# Designing a minibinder for a flavodoxin domain-containing protein

The target was a flavodoxin domain-containing protein from Actinomycetota.

Target sequence: MSLRILICFHSGEGQTAKVVDRMREVLEAAGCEVVVSQAGDDPSPEGFDGVIVGDSIHAGQHSRALKRWIARHGDALDASPVALFQVSLTSADSDEEHTAEAQQMVSRLLDATGLDPDLVAMFAGAIAFTRYGWLKRRMMAKIAAERTGGAEPDTSHDIEYTDWDEVEHFARDALAVFQHAG

Starting binder sequence: MFRSFHELALAILRAVKEAAVEALRRSDDDEERVEADVTHDGDVYRVRFTARRDPDGDIRIRDLAIARRRRR

Predicted structure:
Amino acid sequence: MSLRILICFHSGEGQTAKVVDRMREVLEAAGCEVVVSQAGDDPSPEGFDGVIVGDSIHAGQHSRALKRWIARHGDALDASPVALFQVSLTSADSDEEHTAEAQQMVSRLLDATGLDPDLVAMFAGAIAFTRYGWLKRRMMAKIAAERTGGAEPDTSHDIEYTDWDEVEHFARDALAVFQHAG
Amino acid sequence: MFRSFHELALAILRAVKEAAVEALRRSDDDEERVEADVTHDGDVYRVRFTARRDPDGDIRIRDLAIARRRRR
Repeated sequence: MSLRILICFHSGEGQTAKVVDRMREVLEAAGCEVVVSQAGDDPSPEGFDGVIVGDSIHAGQHSRALKRWIARHGDALDASPVALFQVSLTSADSDEEHTAEAQQMVSRLLDATGLDPDLVAMFAGAIAFTRYGWLKRRMMAKIAAERTGGAEPDTSHDIEYTDWDEVEHFARDALAVFQHAG
Repeated sequence: MFRSFHELALAILRAVKEAAVEALRRSDDDEERVEADVTHDGDVYRVRFTARRDPDGDIRIRDLAIARRRRR
């Protein structure tokens, strides 16, 4: 039996959209009907067997568009199985404090919106050097160097921290949750 | 699952730290994928993450995922 799944997300620099595309591929290969929509387009979660909600972190916060979408559709989301994912550099290679910070960002979202997911994941993102002007590129290169012990990266290419096997695993876990709901 | 995610997050942080130390102590590699169950307020959660020991010996975490396993 084919499930109908909504993926609703917000992406600032494009990495969350790539994560969503990979999830869609996995779910469609498993026989699901998948609808992908950005939160700003205000899709209705009604009529789906499961909902995947995704966001990227900017300046330590979830997007306003996603928070508004969750709040608007609270009743439908409460009636649905939900998987949430969050994409941030904090999750790329974190000590204890950064791991706690990533969890706190999730906590603040859930407190602010009332969302009650069955599955939560905190994925590493990317540094989109090729989209930056020279000043932001220089600043981000120093941040990236700190993560690798001081060696500055080649900023002519983007840096990908995302572990695509874990993104695919999350999609399969979400499907399992949705299949057993109800 | 998440009426008190903050409290759950604290329990998960402790469990992640303990499981990462143990997994890397038993491993010949500097990186391990780790799964563990965490009990909190009578519910069981499956936690999945990647643990890595950096060159300075500090433990690093990525791709933390949390799923409710049992609540009936």

All structures and effects below came from comparing computed predictions, not from measurements.

## 1. Arg48His/Asp63Asn

The binder's strand residue Arg48 formed a salt bridge with target Glu166 and lay against His169. Its loop residue Asp63 hydrogen-bonded to the backbone of target Ala124, near the like-charged Asp163. Predicted binding held steady, so the starting design remained the baseline. His48 hydrogen-bonded to Glu166, and Asn63 kept the Ala124 bond without the repulsion. Small losses and gains may have cancelled.

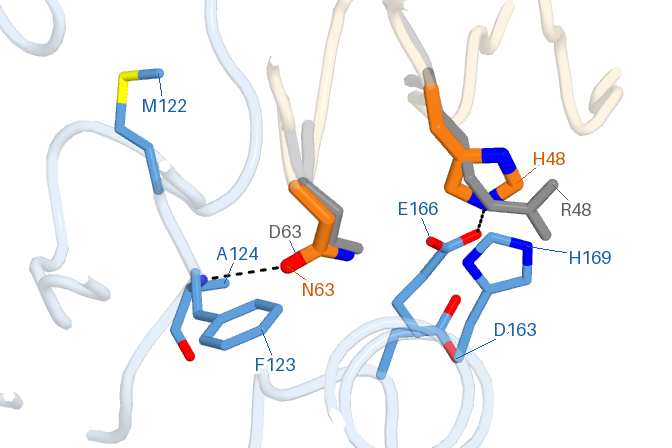
Arg48His/Asp63Asn near target Ala124, Asp163, Glu166 and His169, with old side chains gray, new ones orange and target residues blue. Dashes in these pictures mark polar contacts in a single prediction; the discussion ignores those that don't recur across predictions.

## 2. His6Val/Arg48His

His6, in the binder's helix, only grazed target Ser107, while Arg48 paired with target Glu166. This mutant was predicted to bind far more loosely than the baseline and could not be placed reliably on the target. Because His48 had been tolerated alongside Asn63, suspicion fell on Val6, although neither replacement was tested alone.

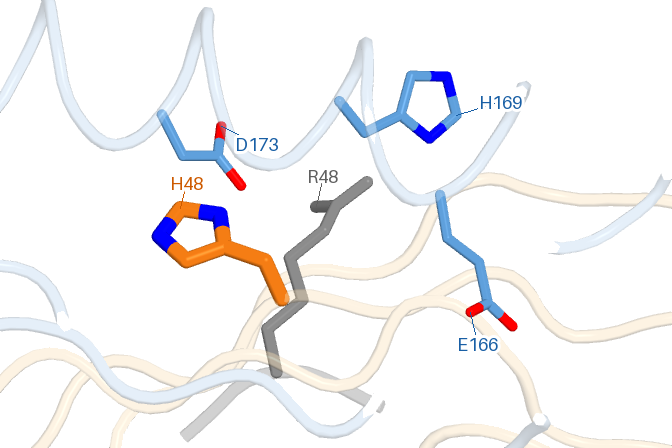
Arg48His beside target Glu166, His169 and Asp173.

## 3. Ala11Val

The binder's helix residue Ala11 made no consistent contact with the target. Its replacement was predicted to stabilize the complex greatly, and the mutant became the baseline. Val11 also stayed clear of the target, and binder Met1 lost a backbone hydrogen bond to target Asp116, so the contacts did not explain the gain. The larger side chain may have improved packing within the binder.

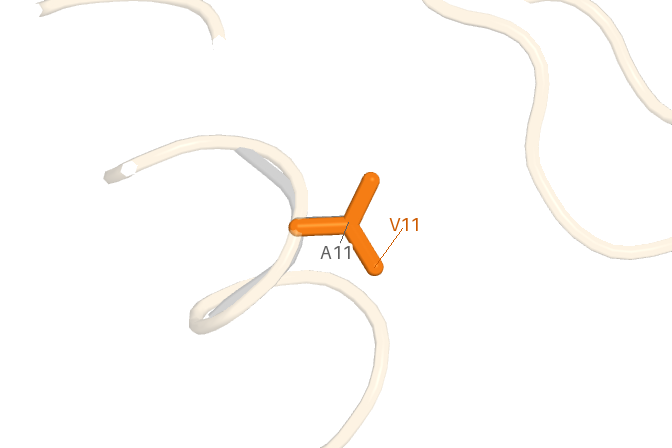
Ala11Val, with no target residue close enough to draw.

## 4. Ile12Leu

Next along the binder's helix, Ile12 brushed target Gln103. Predicted recognition of the target was much poorer than in the baseline. Leu12 touched Gln103 just as lightly, while binder Arg48 gained a salt bridge to target Asp173 and binder Arg33 lost its bridge to Asp165. These shifts hardly explained the drop. Moving the side chain's branch point may have disturbed how the helix sat.

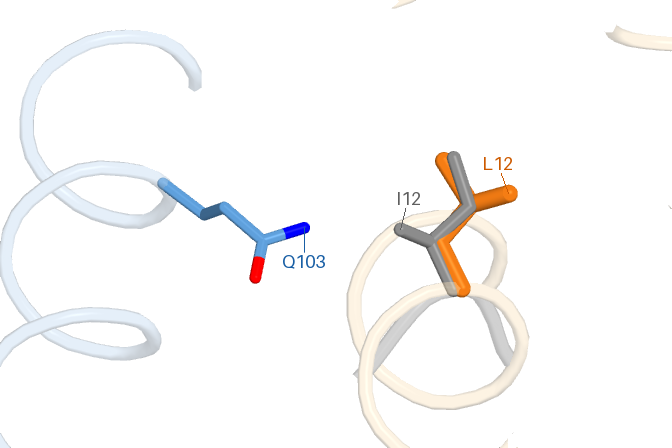
Ile12Leu beside target Gln103.

## 5. Ala9Thr/Arg33Asn

The binder's helix residue Ala9 rested against target Gln103 and made a backbone hydrogen bond to it. Arg33, on the binder's first strand, formed salt bridges with target Asp163, Asp165 and Glu166. Affinity was expected to decrease, and the mutant was dropped. Thr9 kept the packing but lost the hydrogen bond, and neutral Asn33 scarcely reached Glu166. Either loss could have been responsible.

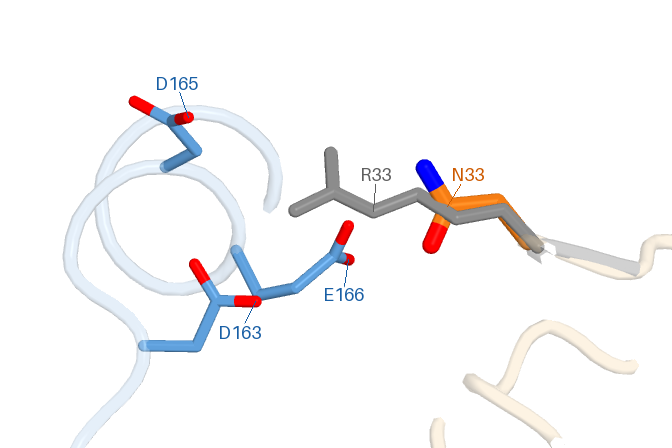
Arg33Asn beside target Asp163, Asp165 and Glu166.

## 6. Leu64Glu

The binder's loop residue Leu64 nestled against target Gln103 and Met122, and its backbone hydrogen-bonded to that of Met122. Predicted binding was much lower, and no trustworthy complex emerged. Burying a carboxylate where leucine had fitted would mean stripping away its water, a cost that probably went unpaid here.

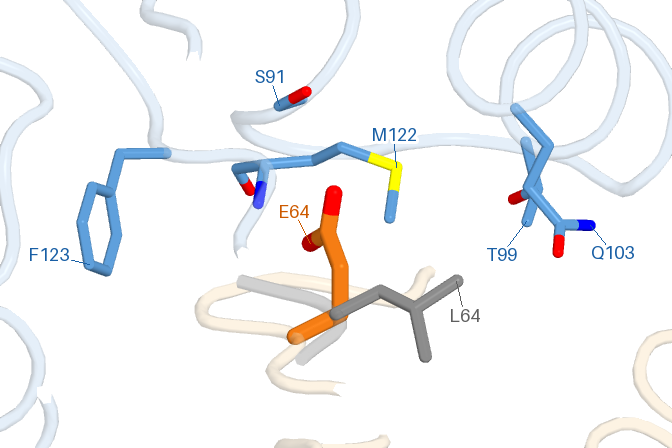
Leu64Glu laid onto the earlier design's pose, among target Ser91, Thr99, Gln103, Met122 and Phe123.

## 7. Lys17His

Lys17 reached from the binder's helix to form a salt bridge with target Glu96. The mutant was predicted to bind more loosely than the baseline. His17 made no lasting target contact, and binder Arg62 lost its packing against target Ala92. Histidine, shorter and mostly uncharged at neutral pH, was probably a poor partner for the glutamate.

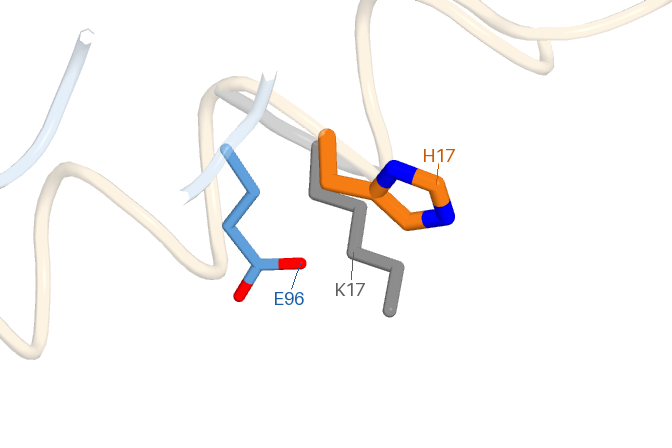
Lys17His beside target Glu96.

## 8. Arg33Gly/Arg68Gln

Binder Arg33 engaged target Asp163, Asp165 and Glu166, while Arg68, on the binder's last strand, shared a backbone hydrogen bond with target Asp118. The replacements were predicted to destabilize the complex severely, leaving its arrangement uncertain. Both removed positive charge facing an acidic surface, and glycine may also have loosened the first strand. Their effects could not be separated.

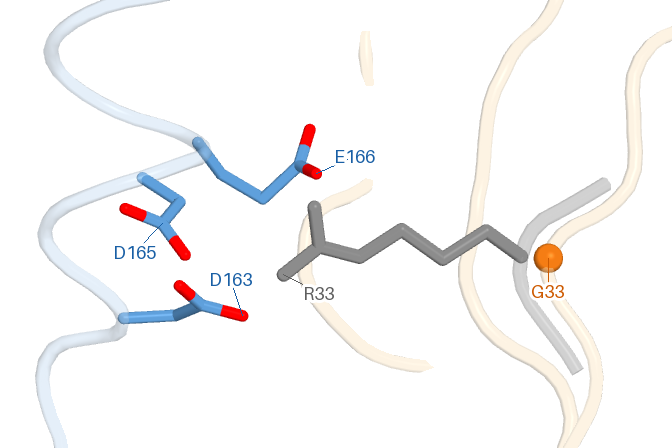
Arg33Gly laid onto the earlier design's pose, beside target Asp163, Asp165 and Glu166.

## 9. Ala67Leu

Ala67, on the binder's last strand, made only glancing contact with target Asp118 and Leu119. Predicted recognition improved, and this mutant, which also carried Val11, became the baseline. Leu67 settled against Leu119, and binder Phe2 gained contact with target Leu110. The longer hydrophobic side chain probably covered nonpolar surface that alanine could hardly reach.

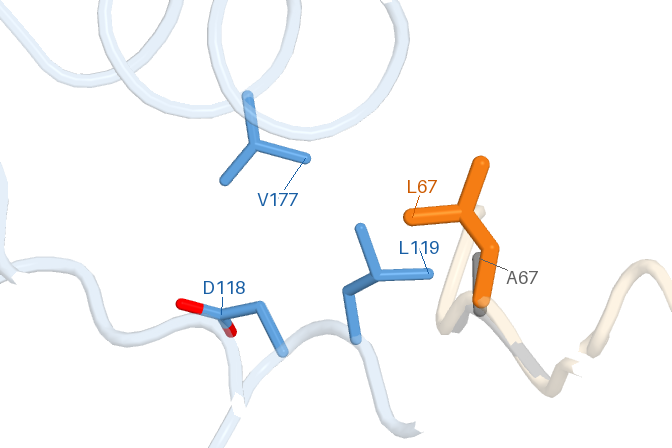
Ala67Leu beside target Asp118, Leu119 and Val177.

## 10. Ile61Val

The binder's strand residue Ile61 shared a backbone hydrogen bond with target Ser94 and leaned on Thr99. Affinity was expected to fall sharply. Val61 preserved the hydrogen bond but lost the Thr99 contact, and a new salt bridge from binder Arg48 to target Asp173 did not compensate. Isoleucine's extra carbon apparently completed a close fit.

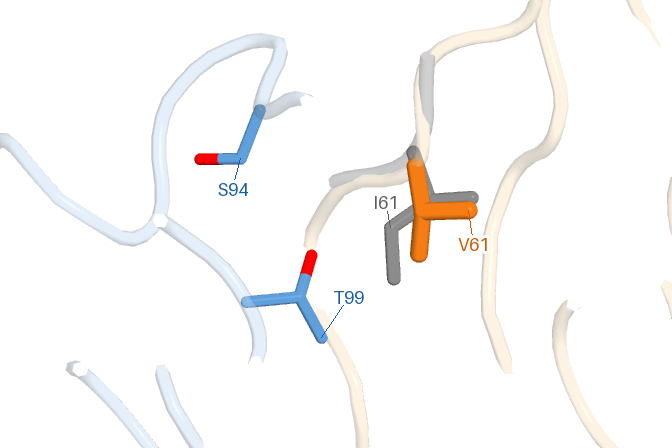
Ile61Val beside target Ser94 and Thr99.

## 11. Arg33Tyr

This time binder Arg33, the partner of target Asp163, Asp165 and Glu166, was replaced alone. Predicted binding was lower. Tyr33 merely skimmed target Glu166 and His169. Binder Arg48 and Arg62 picked up salt bridges to target Asp173 and Asp163, respectively, though Arg62 lost its hydrogen bond to the target's Tyr161 backbone. The acidic patch seemed to favor positive charge at position 33 over neutral bulk.

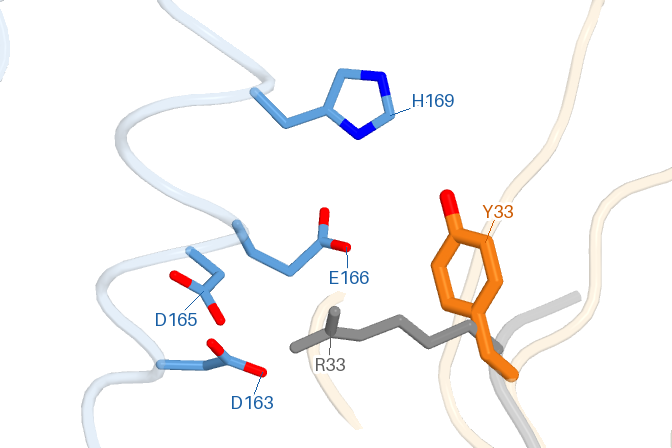
Arg33Tyr beside target Asp163, Asp165, Glu166 and His169.

## 12. Phe5Leu

Phe5, early in the binder's helix, lay across target helix residues Val106, Ser107 and Leu110. The mutant was predicted to be a far looser binder than the baseline, with no dependable placement on the target. Leucine is also hydrophobic, so the loss suggested that this patch depended on the size or flat shape of the aromatic ring.

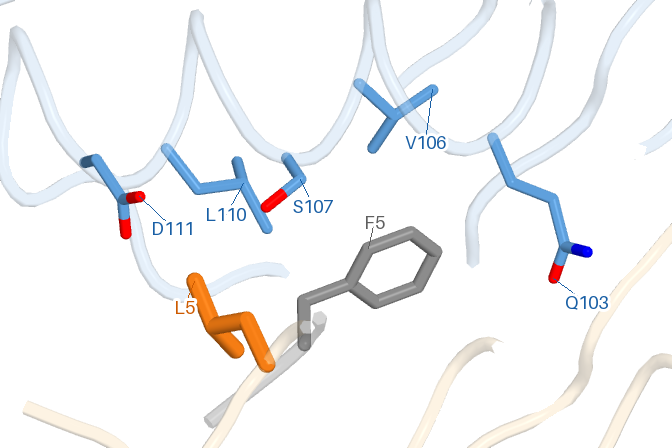
Phe5Leu laid onto the earlier design's pose, near target Gln103, Val106, Ser107, Leu110 and Asp111.

## 13. Phe5Ile/Arg62Ile

Binder Phe5 covered the same patch, while the binder's strand residue Arg62 touched target Ala92 and hydrogen-bonded to the Tyr161 backbone. The pair was predicted to destabilize the complex greatly, and its geometry was again uncertain. Given the leucine result, losing the ring might have sufficed, so little could be concluded about Ile62.

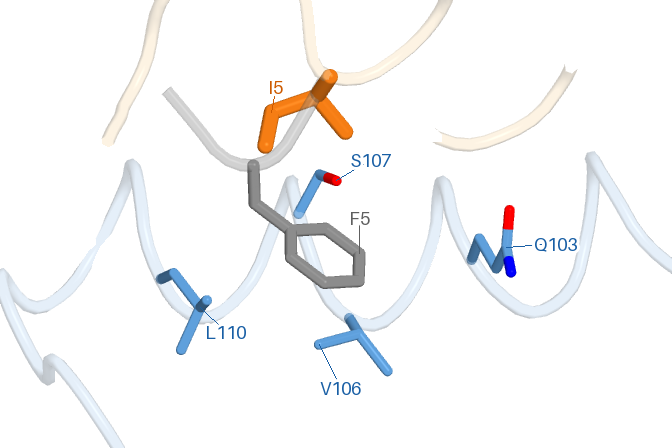
Phe5Ile near target Gln103, Val106, Ser107 and Leu110.

## 14. Met1Arg

Met1, at the binder's N-terminus, rested against target Asp116. Predicted recognition was about equal to that of the baseline, which was retained. Arg1 only grazed target Gly114 and Asp116 and formed no salt bridge. A nearby acid did not guarantee an ion pair, perhaps because the chain end was mobile.

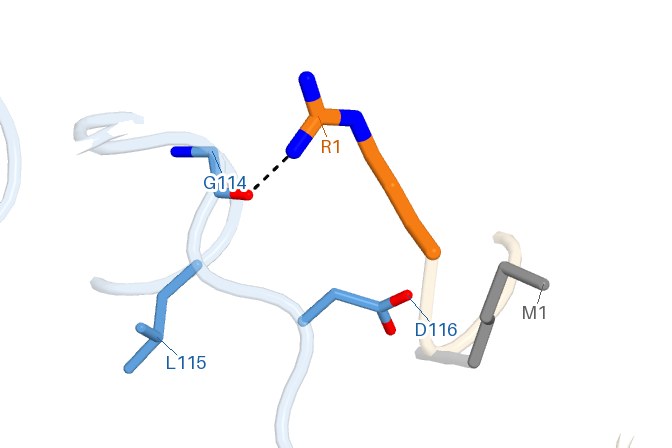
Met1Arg beside target Gly114, Leu115 and Asp116.

## 15. Phe2Gly/Arg33Lys

Phe2, in the binder's N-terminal loop, touched target Leu110, and binder Arg33 paired with target Asp163, Asp165 and Glu166. Affinity was expected to increase, and both replacements joined the baseline.

Lys33 kept the salt bridges to Asp163 and Glu166 and also lay against Glu166. Gly2 gave up Leu110 and just brushed target Asp116. Binder Met1 traded its packing on Asp116 for backbone hydrogen bonds to target Asp116 and Pro117 and contact with Asp118. Glycine may have let the terminus settle while lysine preserved the charge, but neither could be credited alone.

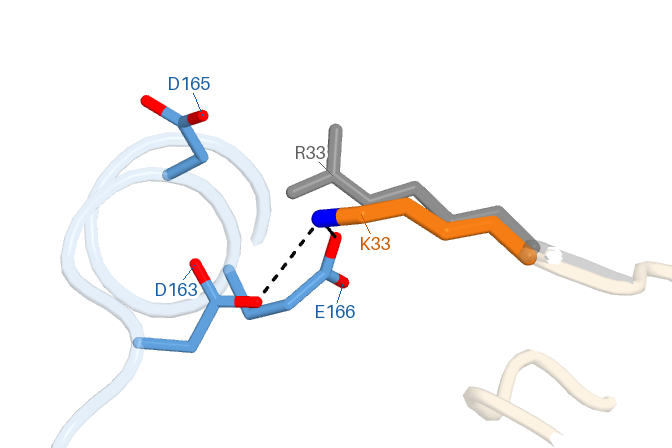
Arg33Lys beside target Asp163, Asp165 and Glu166.

## 16. His6Ala/Ile12Val

The binder's helix residues His6 and Ile12 lightly touched target Ser107 and Gln103, respectively. Predicted binding was essentially steady, and the baseline stayed. Ala6 and Val12 kept those faint contacts, and binder Lys17 gained packing against target Glu96. Histidine thus seemed dispensable at position 6. Valine, unlike leucine, shares isoleucine's branching at the beta carbon, which may explain why position 12 tolerated it.

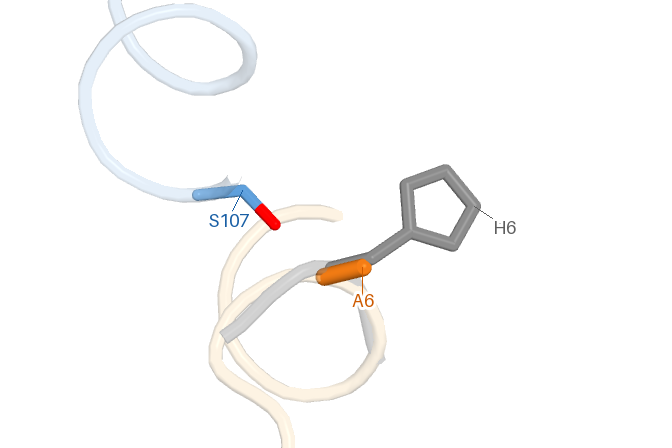
His6Ala beside target Ser107.

## 17. Leu64Ala

Binder Leu64 sat against target Gln103 and Met122 and hydrogen-bonded to the Met122 backbone. The mutant was predicted to bind more loosely than the baseline. Ala64 kept the backbone bond but lost the packing. Binder Ala9, Arg60 and Ile61 also lost interactions with target Gln103, Asp93 and Thr99, respectively. Leaving this space unfilled appeared costly, though less so than the earlier attempt to put a charge there.

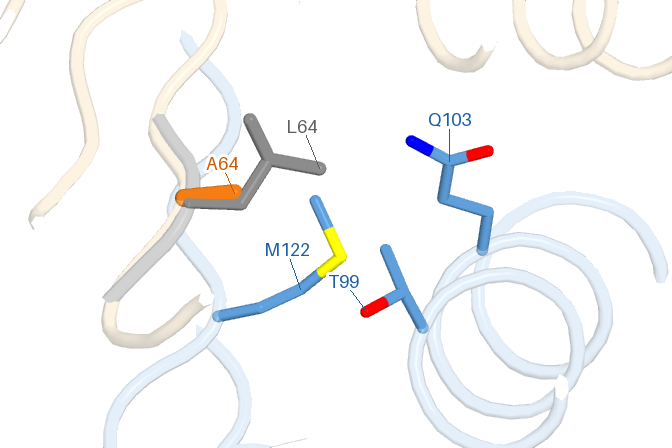
Leu64Ala beside target Thr99, Gln103 and Met122.

## 18. Lys17Ala/Ala65Ser

Binder Lys17 paired with target Glu96, and Ala65, on the binder's last strand, sat against target Ala121. The replacements were predicted to destabilize the complex severely, and no reliable arrangement was found. Losing the salt bridge probably contributed, as it had seemed to with histidine. Serine's hydroxyl may also have suited the nonpolar contact poorly, but it was not tested alone.

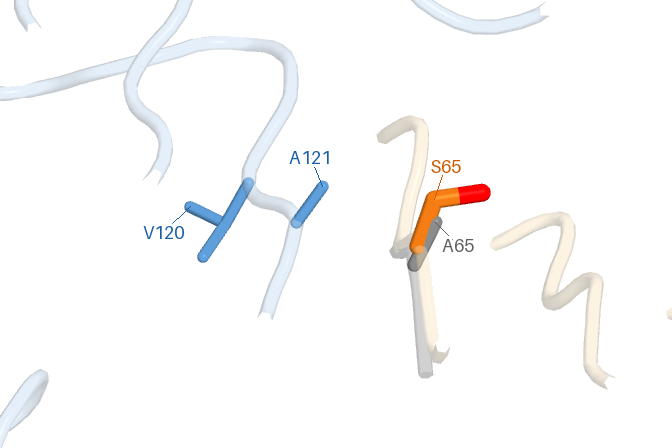
Ala65Ser laid onto the earlier design's pose, beside target Val120 and Ala121.

## The best design and what the target favored

The best design carried Phe2Gly/Ala11Val/Arg33Lys/Ala67Leu. It was predicted to bind far better than the starting design, and its interface was modelled with confidence.

Final binder sequence: MGRSFHELALVILRAVKEAAVEALRRSDDDEEKVEADVTHDGDVYRVRFTARRDPDGDIRIRDLAILRRRRR

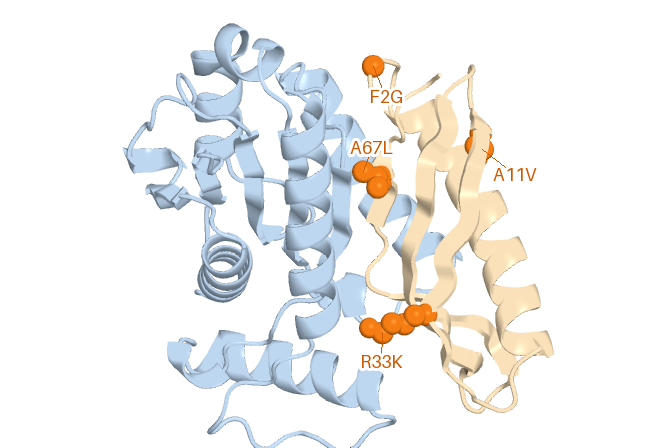
The whole final complex, with the target pale blue, the binder pale orange and side chains that differ from the start as orange spheres.

The predictions favored a binder that ran along the target's strand, with the backbones of binder Leu64, Ile66 and Arg68 hydrogen-bonded to target Met122, Val120 and Asp118. Around this pairing they favored closely fitted hydrophobic side chains: the Phe5 ring on target Val106, Ser107 and Leu110, Ile61 on target Thr99, Leu64 on target Gln103 and Met122, and Leu67 on target Leu119.

They also favored long, positive side chains facing the target's acids, notably binder Lys17 at Glu96 and lysine or arginine at position 33 near Asp163 and Glu166. Within the binder's helix, valine was preferred to alanine at position 11 despite making no steady target contact, and a beta-branched residue seemed to suit position 12. The side chains of Met1, Phe2 and His6 appeared dispensable, although valine at position 6 remained suspect.

The predictions argued against shrinking the side chains at binder positions 5, 61 and 64, placing an acid at 64, putting leucine at 12, or removing the positive charge at 17 or 33.